# Nanobody substitutions against the regulator of nucleoside diphosphate kinase

Our target is the regulator of nucleoside diphosphate kinase from Alphaproteobacteria: MSAPTSQEPPIVLDAAWSDRLEELAAVAIRRGLGTVGDRLMAEVARATVLPSAEMPADVVNIGSAVRYRDEVSGREHSVSLVLPQNVDIDRGRISVLTPVGAALIGLRTGATIGWETREGEERRLTVLEVTPAK

Our starting nanobody, numbered sequentially like the target, is: QVQLVESGGGLVQPGGSLRLSCAASGFTLSDEWLTWVRQAPGKGPEWIADILGSRSFFRDDSTKGRFTISRDNAKNTLYLQMTSLKPEDTALYYCTAVLLEEDYYYYKGVYRGPGTQVTVSS

Modelled complex:
């Protein structure tokens, strides 16, 4: 008997955003952004959705500042996860519609997850710290 | 040459209705992320409703009960139908569009129109 072997940590999404994230993923798929769109759709489909007032402070949400480690390189990165219209690369604001962004949304501090670069290279990241928006 | 132009505002009594239009040119509304925002004097901008893909979203249940957001792709126009208007709905109403790029690392742009004034008073 094979054990249920999801290596993916559980994710929690804010009800304020979960339906929009689903639609954003669907639009991305239709526009030919299939790899990242498919990833985001999969994360939304498996997520536990909570009311905004119940969202834990250490879960990555839209607007969160996140420090994470790329487990392949060992490098740490600090980013803010935003909707596409709020991207600001110079200020470290990255879109949820990026390979890293789609992997980060809904993760709790300490979680490790796999993700795939644009070039198809498998990577892993670990969330080190989450600071809620505002 | 992306342009958004709102219309349909005006003076209306409490309890009245208005339909706001946002006509788009230079791009096709279809799957873009479209939003209605309002700004009352002395206040910051307030998001009211948005439409993305096949779904619409509202600021809260009160807005959802009185306002309808829709899009007519043949006319390339976004609408906000407002009913049961209250004095606190008085504001400049404008639409925004976020044009999504094929390369998701960059968006093509965020655009807004000049707005149309809605005044609700006796």

Every structure and every change in binding here comes from prediction, not measurement.

## Arg55 to Asn, Tyr105 to Leu

We begin with Arg55 to Asn in CDR2 and Tyr105 to Leu in CDR3, a mutant predicted to bind far less strongly than its parent, the starting design. In the parent, Arg55 forms salt bridges with the target's Asp19, Glu22 and Glu23, while Tyr105 rests on target Thr98, Pro99 and Arg118. The mutant cannot be placed reliably, and either loss could matter.

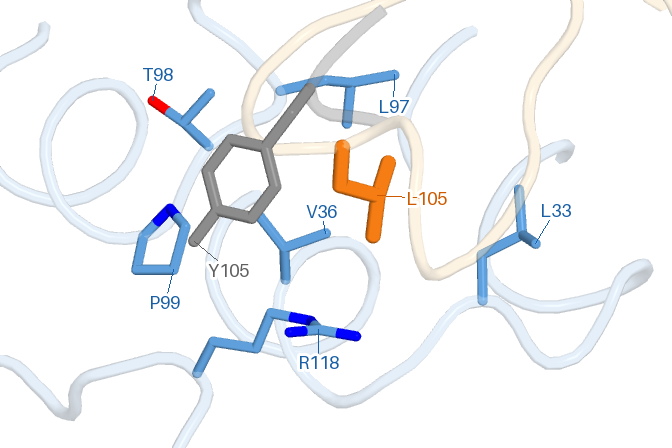
Tyr105 to Leu, old side chain gray and new orange, with target residues including Thr98, Pro99 and Arg118 in blue. These views use one predicted model apiece and draw its polar contacts as dashes; the text counts only contacts that most of the models share.

## Phe57 to Asp

Applied to the parent, Phe57 to Asp strongly disfavors predicted binding. This CDR2 ring lies against the target's Asp19 and Arg20. We have no trustworthy mutant structure, but aspartate probably sacrifices that packing and brings two negative charges together.

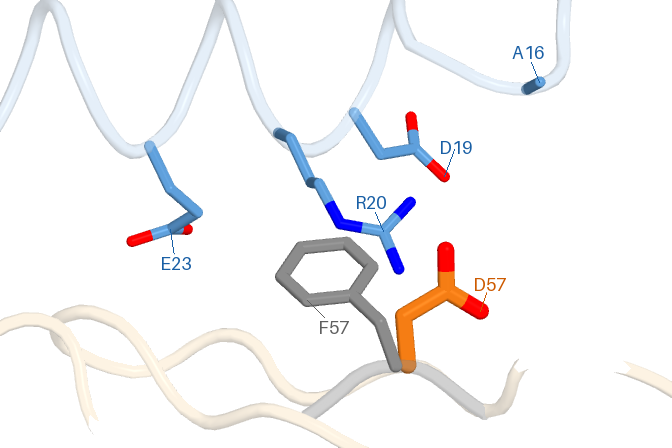
Phe57 to Asp, laid onto the parent's pose, near target Asp19 and Arg20.

## Asp31 to Asn, Trp33 to Glu, Asp103 to Gln

Checked in silico, Asp31 to Asn, Trp33 to Glu and Asp103 to Gln look like a major downgrade. The parent's Asp31 and Asp103 pair with target Arg30 and Arg118 respectively, and its CDR1 Trp33 covers target Leu24, Leu83 and Gln85. Two salt bridges and a ring go at once, and no dependable model separates their effects.

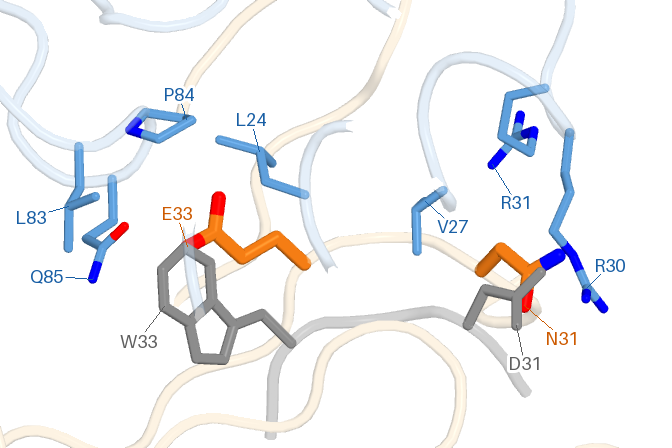
Trp33 to Glu and Asp31 to Asn, with target Leu24, Arg30 and Gln85.

## Trp33 to Tyr, Arg55 to Lys

For Trp33 to Tyr with Arg55 to Lys, the computed call is worse. These substitutions keep a ring for target Leu24 and a positive charge for the target's acidic patch. Shape may therefore matter too, though the mutant's placement is uncertain.

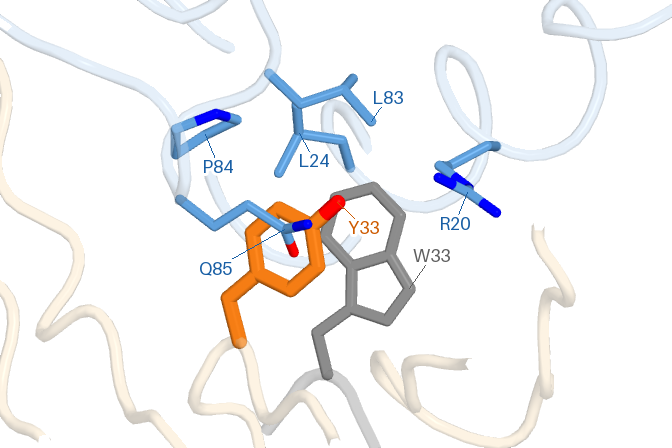
Trp33 to Tyr, with target Leu24, Leu83 and Gln85.

## Trp33 to Gln

Engineered into the parent alone, Trp33 to Gln greatly loosens predicted binding. No convincing complex emerges, but this time the position is isolated. Presumably a flexible, polar amide cannot replace a broad ring against the target's Leu24 and Leu83.

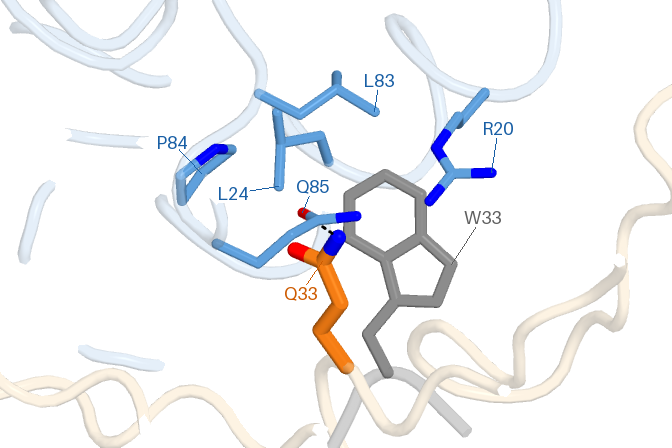
Trp33 to Gln, with target Leu24, Leu83 and Gln85.

## Asp103 to Val

Grafting Asp103 to Val onto the parent improves its modelled grip. This CDR3 position gives up its salt bridge to target Arg118 and settles against target Pro84. Nearby, the binder's Leu100 gains target Leu24 and Val27, and its Glu101 gains target Leu33, although its Tyr105 leaves target Pro99. The nonpolar packing apparently outweighs the lost charge pair, and this mutant becomes the parent.

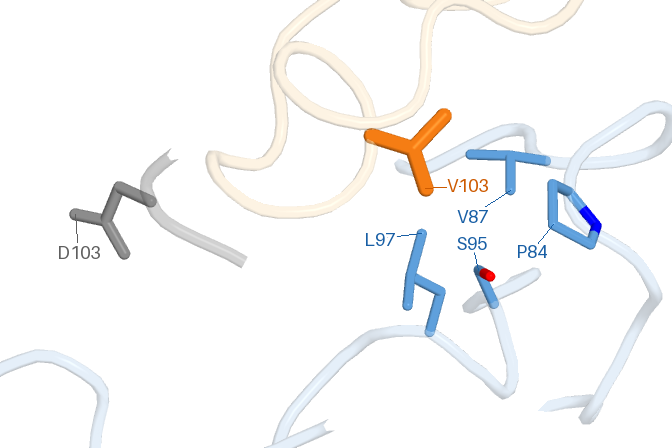
Asp103 to Val, with the old binder laid onto the new pose, near target Pro84.

## Asp50 to Ser, Gly53 to Phe

Next we assess Asp50 to Ser with Gly53 to Phe, both in CDR2, and predicted binding is about as strong as the parent's. Serine drops the salt bridge to target Arg20, while phenylalanine covers target Glu23, Val27 and Arg30, which glycine only grazes. Gain and loss may cancel, and we keep neither substitution.

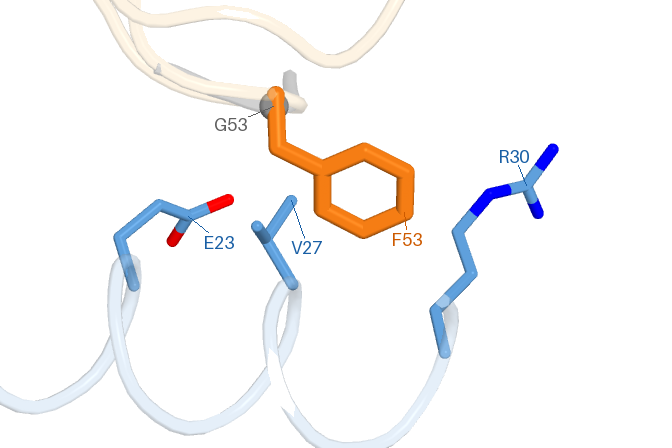
Gly53 to Phe, with target Glu23, Val27 and Arg30.

## Tyr107 to Asn, Val110 to Met

Applied together in CDR3, Tyr107 to Asn and Val110 to Met strongly favor predicted binding. Tyr107 has no stable partner in this parent, whereas asparagine meets target Ile89. Methionine, like valine, lies on target Gln85. The binder's Tyr104 gains target Leu97, while its Tyr106 loses contacts, Ile89 among them. Perhaps the loop sits better, but we cannot credit either substitution alone. Both carry forward.

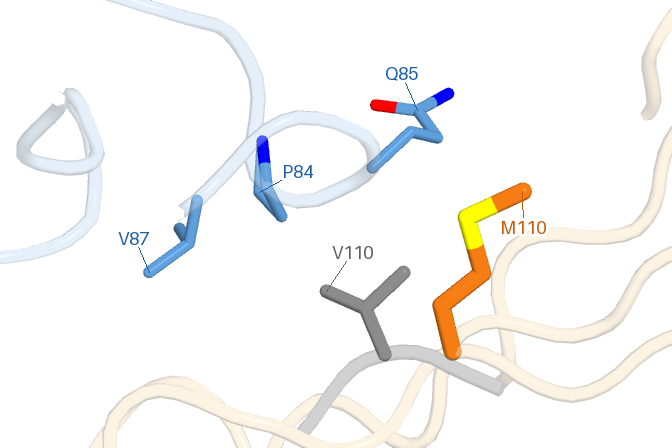
Val110 to Met, with target Pro84, Gln85 and Val87.

## Glu101 to Gly, Asn107 to Asp

Checked computationally, Glu101 to Gly with Asn107 to Asp looks like a wash. Glycine surrenders a CDR3 salt bridge to target Arg31, while aspartate stays against target Ile89. That bridge seems dispensable in this combination, and the parent stands.

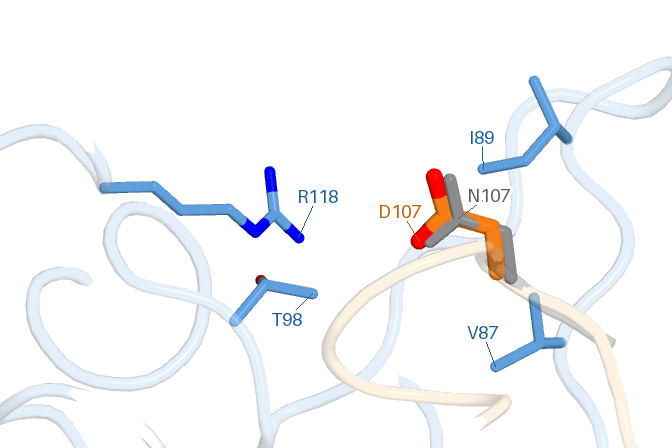
Asn107 to Asp, with target Ile89 and Arg118.

## Trp33 to Phe

For Trp33 to Phe, the prediction is worse binding. The smaller ring keeps target Arg20, Leu24, Pro84 and Gln85 but loses Leu83, and the binder's Glu101 loses its bridge to target Arg31. New hydrogen bonds from binder Asn107 to the target's backbone apparently fail to compensate, so we keep the parent.

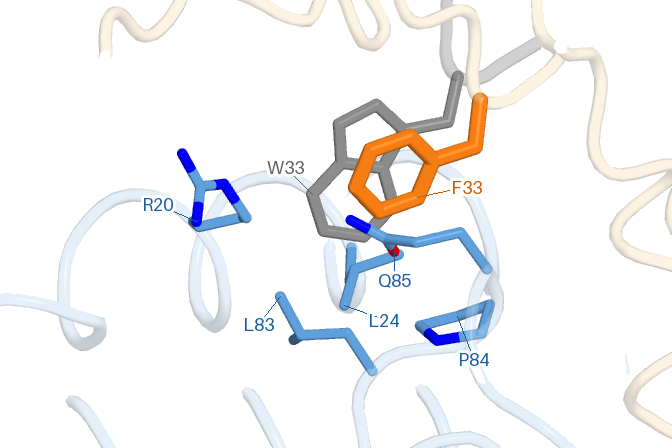
Trp33 to Phe, with target Leu24, Leu83 and Pro84.

## Trp33 to Phe, Leu100 to Ala, Met110 to Pro

Engineered in together, Trp33 to Phe, Leu100 to Ala and Met110 to Pro tighten predicted binding. Phe33 now touches target Leu24, Val27, Pro84 and Leu97, the very surface that Leu100 covers in the parent. Ala100 hardly reaches the target, and Pro110 keeps the contact with target Gln85, which gains a hydrogen bond from binder Asp50.

So a substitution that hurts alone can belong to a better combination. Alanine may make room for the ring, and proline may stiffen CDR3, though neither effect is isolated. This is our new parent.

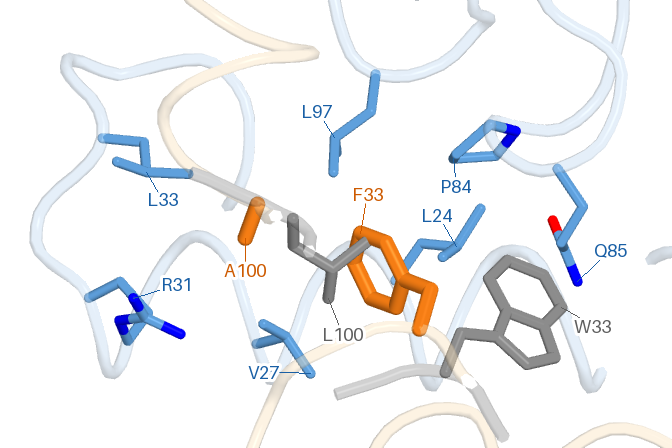
Trp33 to Phe and Leu100 to Ala, with target Leu24, Val27, Pro84 and Leu97.

## Val103 to Phe

Grafting Val103 to Phe onto this parent sharply loosens its modelled grip. The ring keeps target Pro84 and adds Val87 and Ser95. Yet binder Ser54 loses a hydrogen bond to target Glu23, and binder Tyr104 leaves target Pro99. The extra bulk may unsettle the wider interface, and valine stays.

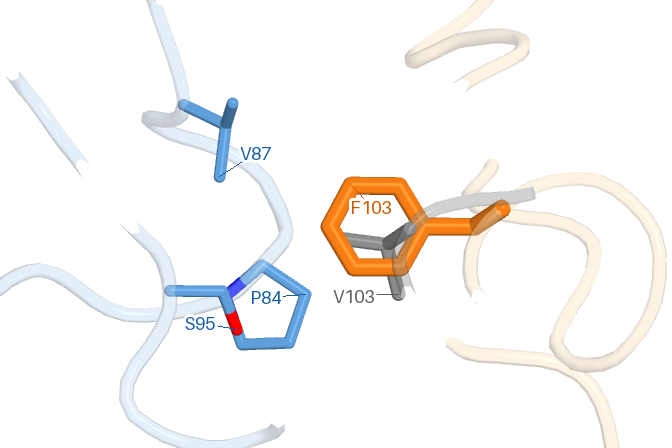
Val103 to Phe, with target Pro84, Val87 and Ser95.

## Asp50 to Ser, Tyr104 to Leu, Tyr105 to Val

We assess Asp50 to Ser, Tyr104 to Leu and Tyr105 to Val, and the mutant is expected to bind far less strongly. The parent's Asp50 engages target Arg20 and Gln85, and its Tyr104 lies among target Leu33, Val36, Pro99 and Arg118. Its Tyr105 is by now marginal. Disturbing two patches may be too much, but without a reliable structure we cannot divide the blame.

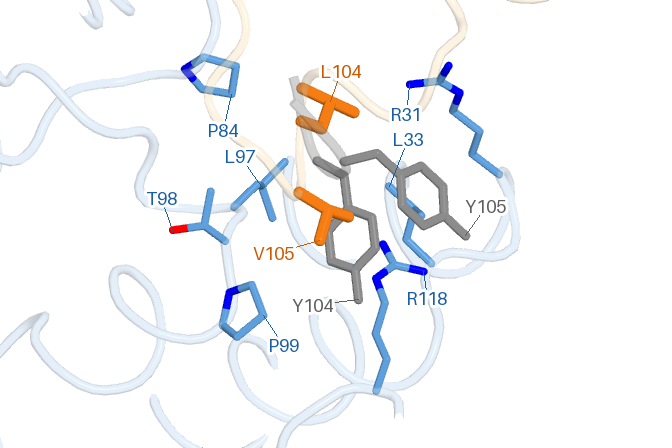
Tyr104 to Leu and Tyr105 to Val, with target Leu33, Pro99 and Arg118.

## Arg55 to Ser

Applied to the parent, Arg55 to Ser is computed to be neutral. Arginine's salt bridge to target Asp19 gives way to a hydrogen bond with target Glu23. A small polar group seems sufficient in this background, though we retain arginine.

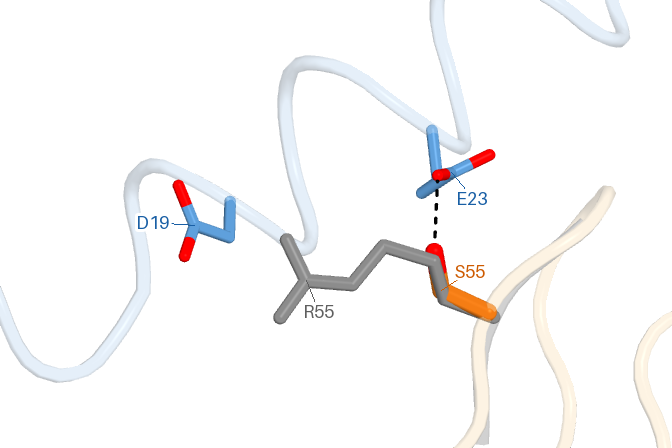
Arg55 to Ser, with target Asp19 and Glu23.

## Thr35 to Gln

In silico, Thr35 to Gln looks like an even trade. The longer CDR1 side chain rests on target Gln85, which threonine only brushes. The added contact brings no evident benefit, and the parent is unchanged.

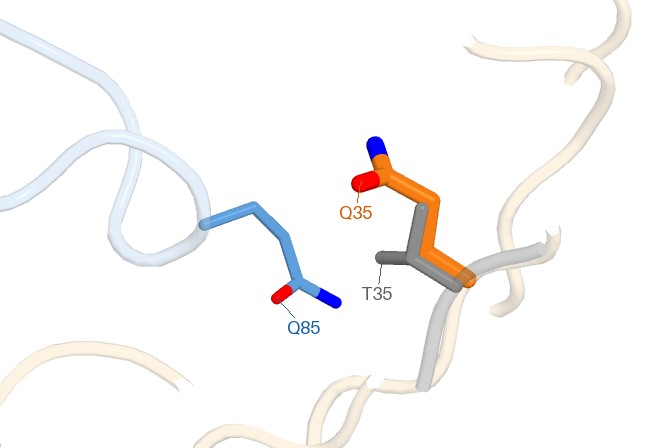
Thr35 to Gln, with target Gln85.

## Leu52 to Asn, Glu101 to Arg, Asn107 to Asp

For Leu52 to Asn, Glu101 to Arg and Asn107 to Asp, the computed verdict is worse. Asn52 loses leucine's packing against target Arg20 and Leu24. Arg101 trades the salt bridge with target Arg31 for a hydrogen bond to its backbone, while Asp107 gains a bridge to target Arg118. Lost nonpolar contact or neighboring positive charges may outweigh that gain, and we keep none of them.

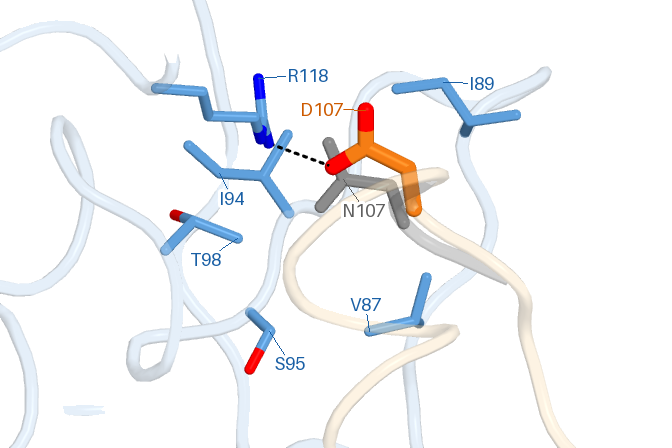
Asn107 to Asp, with target Ile89, Thr98 and Arg118.

## Asp50 to Glu, Tyr104 to Ile

Engineered into the parent, Asp50 to Glu and Tyr104 to Ile roughly preserve predicted binding. Glutamate keeps the links to target Arg20 and Gln85. Isoleucine holds target Leu33 and Val36, exchanging Pro99 and Arg118 for Ala28 and Leu97. This hydrophobic patch apparently accepts an aliphatic side chain too, but the parent stays.

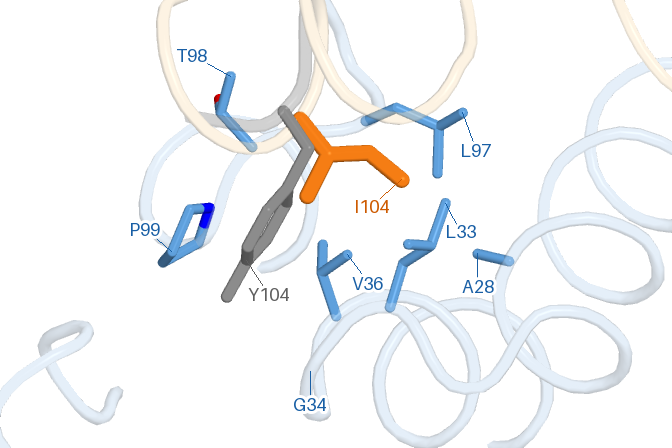
Tyr104 to Ile, with target Ala28, Leu33, Val36 and Leu97.

## What this target wants

Our best design carries Trp33 to Phe, Leu100 to Ala, Asp103 to Val, Tyr107 to Asn and Val110 to Pro, and is predicted to bind far better than the start: QVQLVESGGGLVQPGGSLRLSCAASGFTLSDEFLTWVRQAPGKGPEWIADILGSRSFFRDDSTKGRFTISRDNAKNTLYLQMTSLKPEDTALYYCTAVLAEEVYYYNKGPYRGPGTQVTVSS

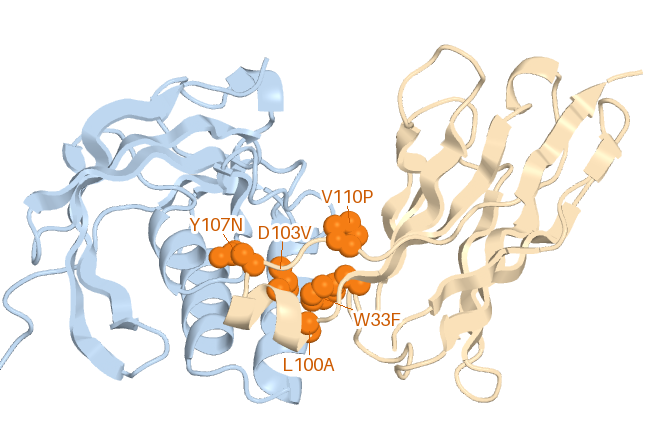
The final complex, target pale blue and binder pale orange, with side chains that differ from the start as orange spheres.

The predictions favor a fitted hydrophobic center. That means an aromatic ring at binder position 33 against target Leu24 and Pro84, valine at 103, and a hydrophobic side chain at 104 against target Leu33 and Val36. In the binder, Phe33 is favored in company with Ala100 and Pro110, and Asn107 also arrives as part of a combination.

Around that center, the models keep the binder's Trp47, Leu52 and Phe57 against the target helix bearing Arg20. Acidic side chains at binder positions 31, 32 and 50 meet target Arg30, Arg31 and Arg20 respectively, while binder positions 35 and 55 allow some latitude.

The predictions disfavor glutamine at 33, aspartate at 57 and a bulky ring at 103, and they reward side chains that fit together more consistently than they reward added contacts.